Designing a minibinder against a bacterial GCN5-related N-acetyltransferase

A tryptophan on one of the target's strands is the landmark of this site, with nonpolar side chains, polar loops and acidic helix residues nearby. The target is a bacterial GCN5-related N-acetyltransferase, and the binder is a helical protein of 73 residues.

Target sequence: MYIRIAIDDDLNALATLFDEYRMCLGRESNLKDCKAFIQARLFENDSVIFLAFKSDVPVGFIQLFPSYSTILLKPLWYFDDLFVLEDYRGSGIATALVAKAKELADEAQVVAVRRDNIEGEGFLLI

Starting binder: RMSMREVGRLFDAGSEEVIEVLARYAREAARELPDRDVLLRQVERIRNEPDPRVASRKLANMLIQMLWRIKHR

Modelled complex:
Amino acid sequence: MYIRIAIDDDLNALATLFDEYRMCLGRESNLKDCKAFIQARLFENDSVIFLAFKSDVPVGFIQLFPSYSTILLKPLWYFDDLFVLEDYRGSGIATALVAKAKELADEAQVVAVRRDNIEGEGFLLI
Amino acid sequence: RMSMREVGRLFDAGSEEVIEVLARYAREAARELPDRDVLLRQVERIRNEPDPRVASRKLANMLIQMLWRIKHR
């Protein structure tokens, strides 16, 4: 398993994973709009996406968005979009994606914040 | 050479001086990566963002990613 930052050439892999993610959240398949959305994120450079691979197969992602913290009076990276293909869950891929996002944030000294449930550091797993 | 920590401090600076500095380092970083033609076009496009704080944030976000990619290649 390895994890790297997504680039423009990853558009089709990301669109497929985002479509699967959205369907797990109860949305209808819409690959065309997933492609357009991802292309805009890559084009505008207003998010960071890590891709996870197992045996060269893209199996999951995490997306971070720059934002701001009023409490901390500084910028932060907000991440809410975390997904691993169902057949690959339970092998530590989601944990590794979060760890990579935190590594990047730590190196940049920018705070990384998950979408919080009120009680702690939970994910809204689908 | 600018460190990822220094870039992190500039996310919302929003001055023309900061934008110019970020763009310069972003061009340097982009030239070290295989997708440099795409990246260089993106740098110039972002420099023309009408809101200087948006330009600064996008350039900083872009530069951090490129520095991370260079470090981990």

All structures and outcomes here are computed, and none is measured in an experiment. Each round edits the baseline, meaning the best design so far. Residues belong to the binder unless marked as the target's.

Round 1. What happens with tyrosine in place of Gln65, in helix 4?

Result: The edit is expected to hurt. Gln65 rests against target Ile5 and Val48 and hydrogen-bonds to the backbone of target Ser47. Tyrosine yields no reliable pose, perhaps because a ring cannot fit and bond like the slender amide. The baseline stays.

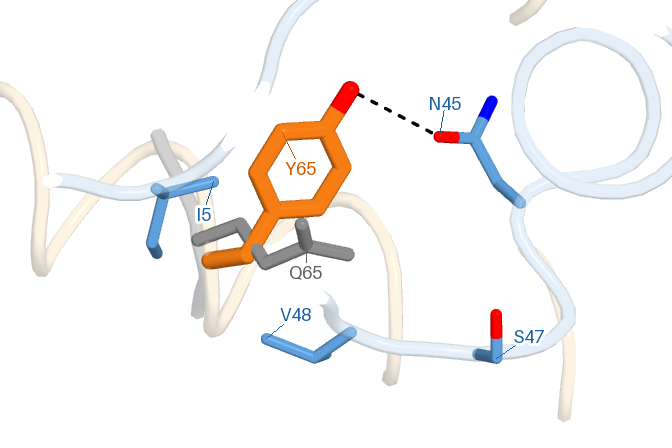
Tyrosine (orange) replaces Gln65 (gray) near target Ile5, Ser47 and Val48 (blue). Here and below, any dashes link polar atoms that lie close in one sampled model; a bond that most other predictions lack is treated as absent in the text.

Round 2. How does tyrosine in place of Arg69, one turn along, fare?

Result: It is strongly disfavored by the calculation and is dropped. Arg69 lies against target Ile5, which a flexible chain may manage better than a rigid ring. With no dependable pose for the variant, that remains a guess.

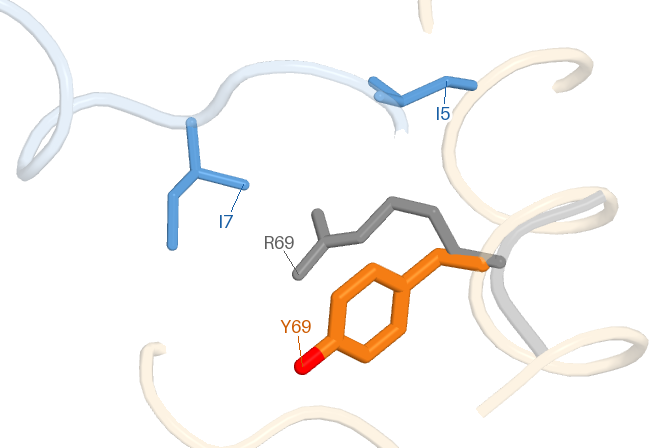
Tyrosine replaces Arg69 near target Ile5 and Ile7.

Round 3. What does histidine in place of Gln42, in helix 3, do?

Result: It outperforms the baseline in silico and is carried forward. Glutamine hydrogen-bonds to target Asn45, whereas histidine bonds to target Asp8, which Val38 now also touches. The acidic side chain plausibly makes a good acceptor for histidine's ring NH.

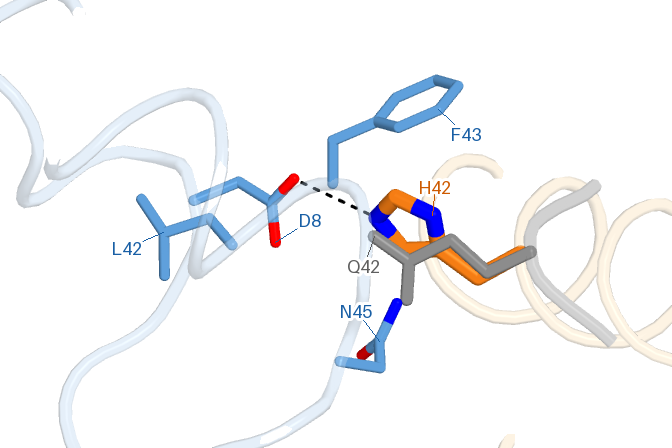
Histidine replaces Gln42 near target Asp8, Phe43 and Asn45.

Round 4. What about glutamate in place of Asn61 and alanine in place of Ile64, both in helix 4?

Result: The pair is expected to reduce affinity sharply and is discarded. Asn61 hydrogen-bonds to the backbone of target Asn45 and Ser47, while Ile64 covers target Trp77 and Leu104. No credible pose emerges. Glutamate lacks the amide donor and alanine loses nonpolar bulk, so either could be responsible.

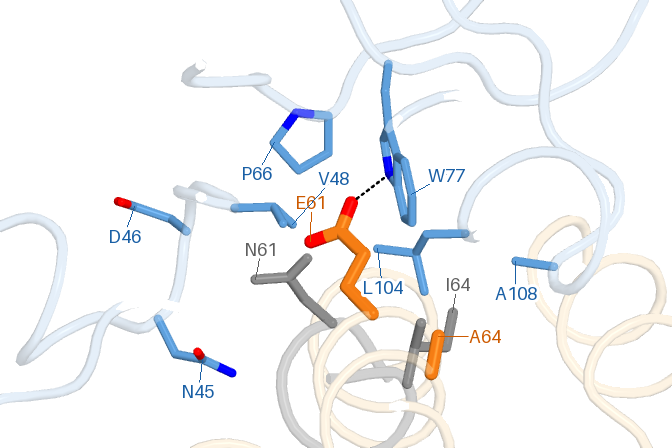
Glutamate replaces Asn61 and alanine replaces Ile64 near target Asn45, Trp77 and Leu104.

Round 5. What comes of lysine in place of Val38, in helix 3?

Result: It scores level with the baseline, which stays. Lysine keeps valine's contact with target Asp8 and adds a salt bridge to target Asp9. That bridge may barely repay the cost of displacing water from the charges.

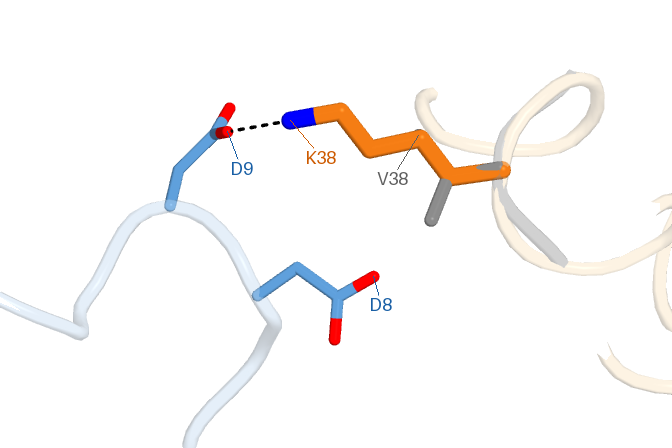
Lysine replaces Val38 beside target Asp8 and Asp9.

Round 6. How do isoleucine in place of Met4 and glutamine in place of Gly8, both in helix 1, fare?

Result: Together they are expected to enhance affinity greatly, and both enter the baseline. Met4 contacts target Glu107, and isoleucine reaches target Ala108 too. Glycine only grazes target Ala108 and Val110, while glutamine settles against them, although Ile64 loses target Leu104. Fuller packing and a steadier helix are likely reasons, but the credit cannot be divided.

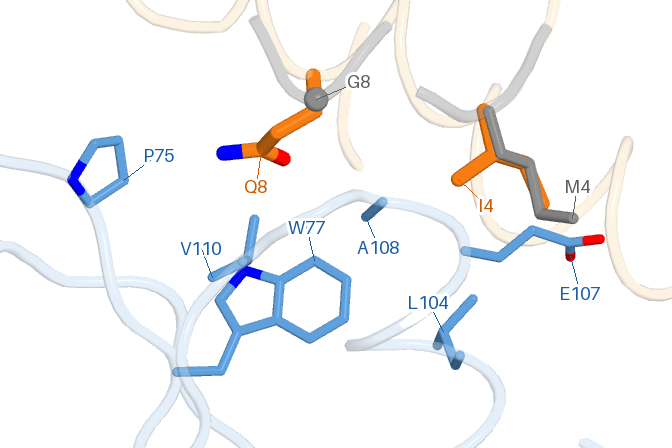
Isoleucine replaces Met4 and glutamine replaces Gly8 near target Glu107, Ala108 and Val110.

Round 7. What follows from glutamate in place of Asp12, threonine in place of Asp35 and glutamine in place of Glu49, all in loops?

Result: The set scores below the baseline and is dropped. Position 12 trades its hydrogen bond and packing with target Tyr68 for contact with target Pro75, and position 35 loses a faint touch on target Ile7. Arg69 gains that residue, but Phe11 leaves target Pro66 and Val38 leaves target Asp8. The losses seem to outweigh removing Glu49's negative charge beside target Glu44.

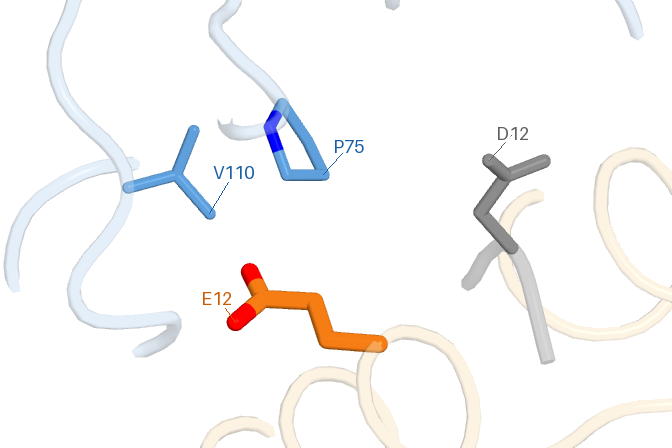
Glutamate replaces Asp12 near target Pro75 and Val110, with the old binder overlaid on the new pose.

Round 8. What about alanine in place of Arg5 in helix 1, with lysine in place of Pro52 and leucine in place of Met62 in helix 4?

Result: The calculation shows no clear preference, so the baseline stands. Ala5 keeps the contact with target Gln109 and adds a backbone-to-backbone hydrogen bond with target Glu107, while Arg9 bonds to target Gln109. Leu62 has less contact with target Asn45 than methionine does, and position 52 stays clear of the target. Small gains and losses may cancel.

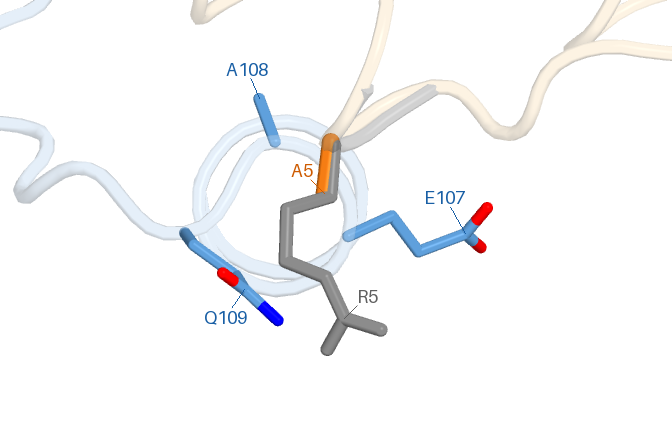
Alanine replaces Arg5 near target Glu107, Ala108 and Gln109.

Round 9. What does glutamine in place of Met62, in helix 4, do?

Result: It underperforms in silico and is not kept. Both side chains lie against target Asn45, and His42 even gains packing on target Asp8, so the contacts do not explain the decline.

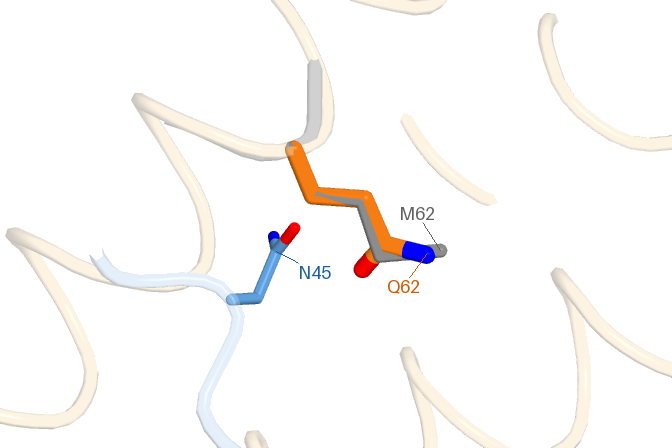
Glutamine replaces Met62 beside target Asn45.

Round 10. How do tyrosine in place of Phe11, in helix 1, and phenylalanine in place of Met62 fare?

Result: They score far below the baseline and are discarded. Phe11 sits against target Pro66 and Tyr68, which tyrosine only brushes. Phe62 still meets target Asn45, but Asp12 loses its packing on target Tyr68 and Asn61 its bond to target Ser47. Added bulk at either position may shift the binder.

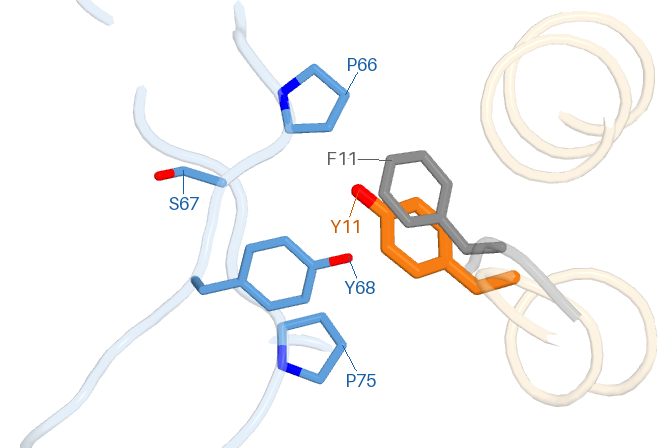
Tyrosine replaces Phe11 near target Pro66, Tyr68 and Pro75.

Round 11. What happens with glutamate in place of Arg45 and asparagine in place of Ile46, in helix 3, plus isoleucine in place of Glu49?

Result: This is expected to hurt badly, and the baseline stays. Arg45 lies against target Phe43 and hydrogen-bonds to its backbone, while glutamate does neither and may be repelled by nearby acids. Packing from position 46 onto target Asn45 fades, Ile49 finds no partner, and Asp12 loses packing on target Tyr68. New contacts from Lys58 and Asn61 apparently cannot compensate.

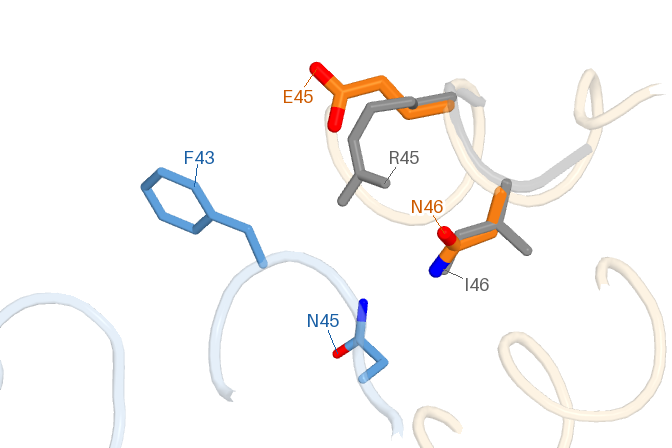
Glutamate replaces Arg45 and asparagine replaces Ile46 near target Phe43 and Asn45.

Round 12. What about methionine in place of Asp35, asparagine in place of Glu49 and tryptophan in place of Ile64?

Result: The calculation heavily disfavors the set, which is dropped. Asp35 only skims target Ile7 and Glu49 sits near target Glu44, but Ile64 presses on target Trp77. Crowding there is a reasonable suspicion, though the edits are mixed and the new pose is too uncertain to read.

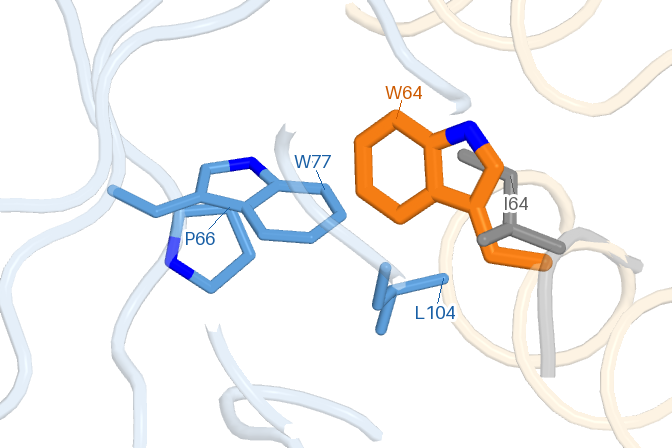
Tryptophan replaces Ile64 near target Pro66, Trp77 and Leu104.

Round 13. What comes of tyrosine in place of Phe11 with glutamine in place of Met66, in helix 4?

Result: The pair underperforms in silico and is not kept. Tyr11 retains target Pro66, but both it and Asp12 lose target Tyr68, with Asp12 meeting target Pro75 instead. The added hydroxyl may disturb this patch. Position 66 has no lasting target contact, yet could affect the binder's own fold.

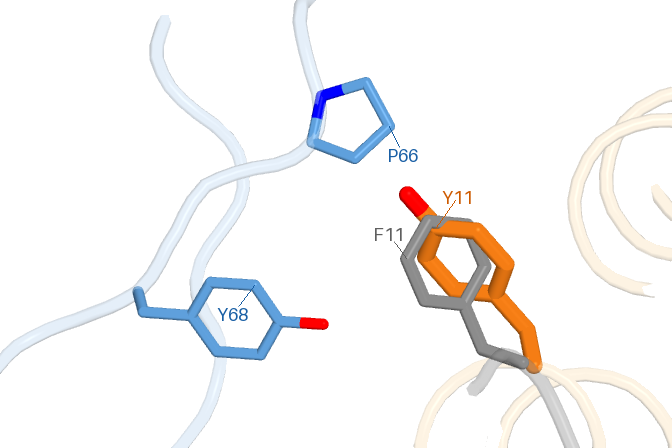
Tyrosine replaces Phe11 near target Pro66 and Tyr68.

Round 14. How does alanine in place of both Arg5 and Arg9, in helix 1, fare?

Result: Little change in affinity is expected, and the baseline stands. Ala5 again touches target Gln109 and bonds through its backbone to target Glu107, while position 9 loses only a glancing contact with target Gln109. Neither arginine appears essential.

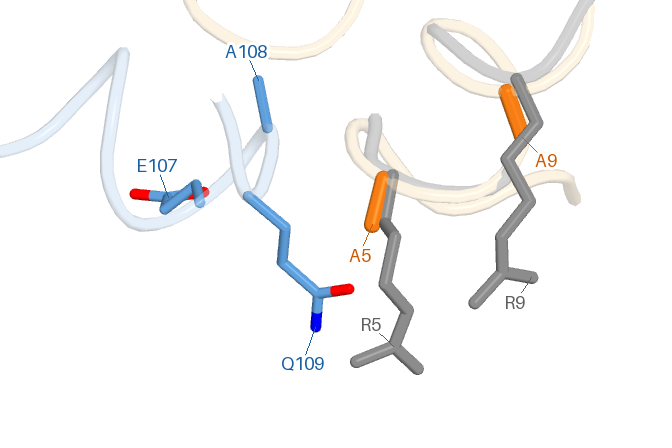
Alanines replace Arg5 and Arg9 near target Glu107, Ala108 and Gln109.

Round 15. What follows from phenylalanine in place of each of Arg45, Glu49 and Gln65?

Result: The variant scores far below the baseline and is discarded. Phe45 still meets target Phe43, Phe49 grazes target Glu44, and Phe65 leaves target Ile5 to lie on target Asn45, Ser47 and Val48. Positions 45, 61 and 65 lose hydrogen bonds to the target's backbone, and Asp12 loses target Tyr68. New contacts, including a salt bridge from Lys58 to target Asp46, seem poor substitutes.

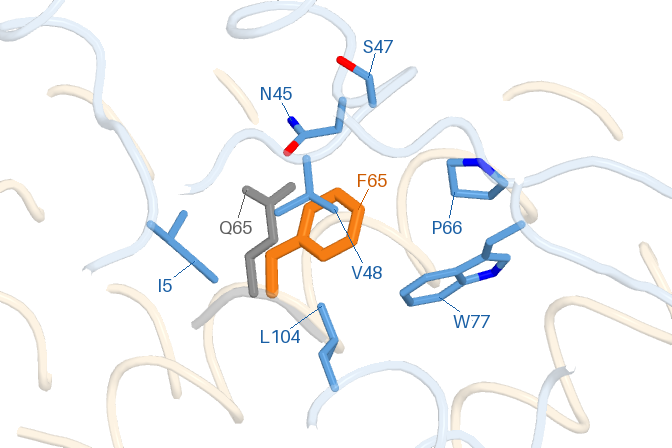
Phenylalanine replaces Gln65 near target Ile5, Asn45, Ser47 and Val48.

Round 16. What does glutamate in place of Phe11 do?

Result: It is expected to reduce affinity and is dropped. The ring's packing on target Pro66 and Tyr68 gives way to light touches on target Tyr68 and Pro75. This patch probably prefers a nonpolar partner, consistent with the tyrosine rounds.

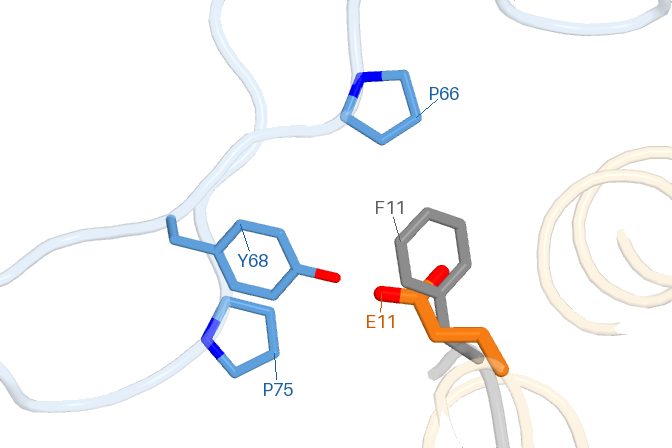
Glutamate replaces Phe11 near target Pro66, Tyr68 and Pro75.

Round 17. What happens with alanine in place of Arg5, histidine in place of Ile46 and leucine in place of Met62?

Result: The set is favored by the calculation and becomes the baseline. His46 keeps isoleucine's contact with target Asn45, adds a hydrogen bond to it and reaches target Glu44. Leu62 lies against target Asn45, Ala5 makes its backbone bond to target Glu107, Arg9 bonds to target Gln109, and His42 gains packing on target Asp8. Ala5 and Leu62 brought no net gain in round 8, which hints at His46 without isolating it.

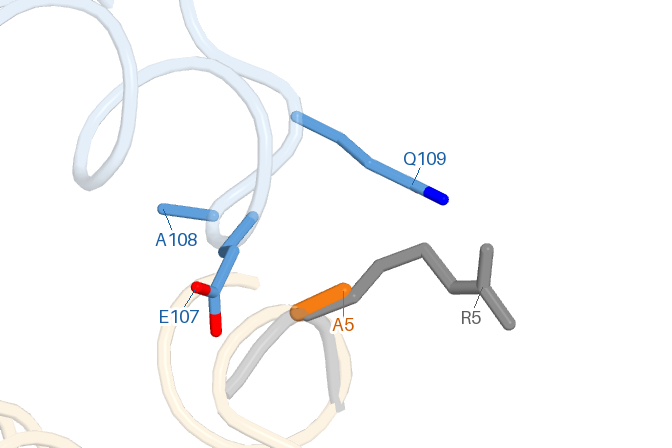
Alanine replaces Arg5 near target Glu107, Ala108 and Gln109.

The best design overall carries Ile4, Ala5, Gln8, His42, His46 and Leu62. It scores far above the starting binder, and its interface is predicted with confidence.

Final binder: RMSIAEVQRLFDAGSEEVIEVLARYAREAARELPDRDVLLRHVERHRNEPDPRVASRKLANLLIQMLWRIKHR

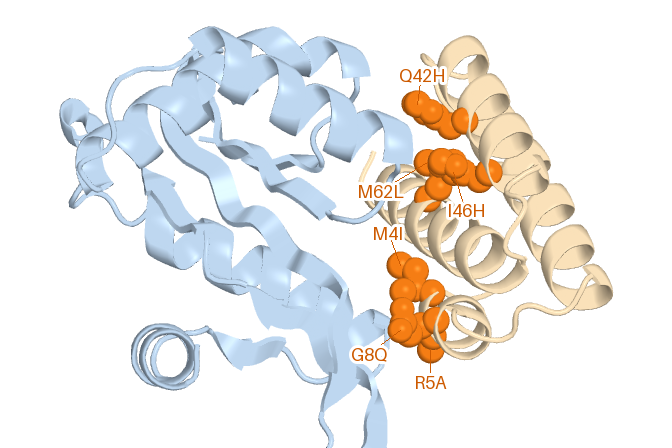
The final complex shows the target in pale blue, the binder in pale orange and the changed side chains as orange spheres.

What does this target want from a binder? In helix 4, the predictions favor Ile64 against target Trp77, amides at 61 and 65 that bond to the backbone around target Ser47, a flexible Arg69 on target Ile5, and methionine or leucine at 62. Trp68 spans target Ile5, Phe50 and Leu104, while Lys58 and Lys71 pair with target Glu44 and Glu107, though these three binder positions are untested.

In helix 3, the predictions favor hydrogen-bond donors: His42 for target Asp8, Arg45 for the backbone of target Phe43 and probably His46 for target Asn45. In and just after helix 1, they favor Ile4 and Gln8 together against target Ala108, a nonpolar ring at 11 on target Pro66, and Asp12 bonded to target Tyr68. They argue against aromatic rings at 65 or 69, an acid at 11, glutamine at 62, and combinations that break the bonds to the target's backbone.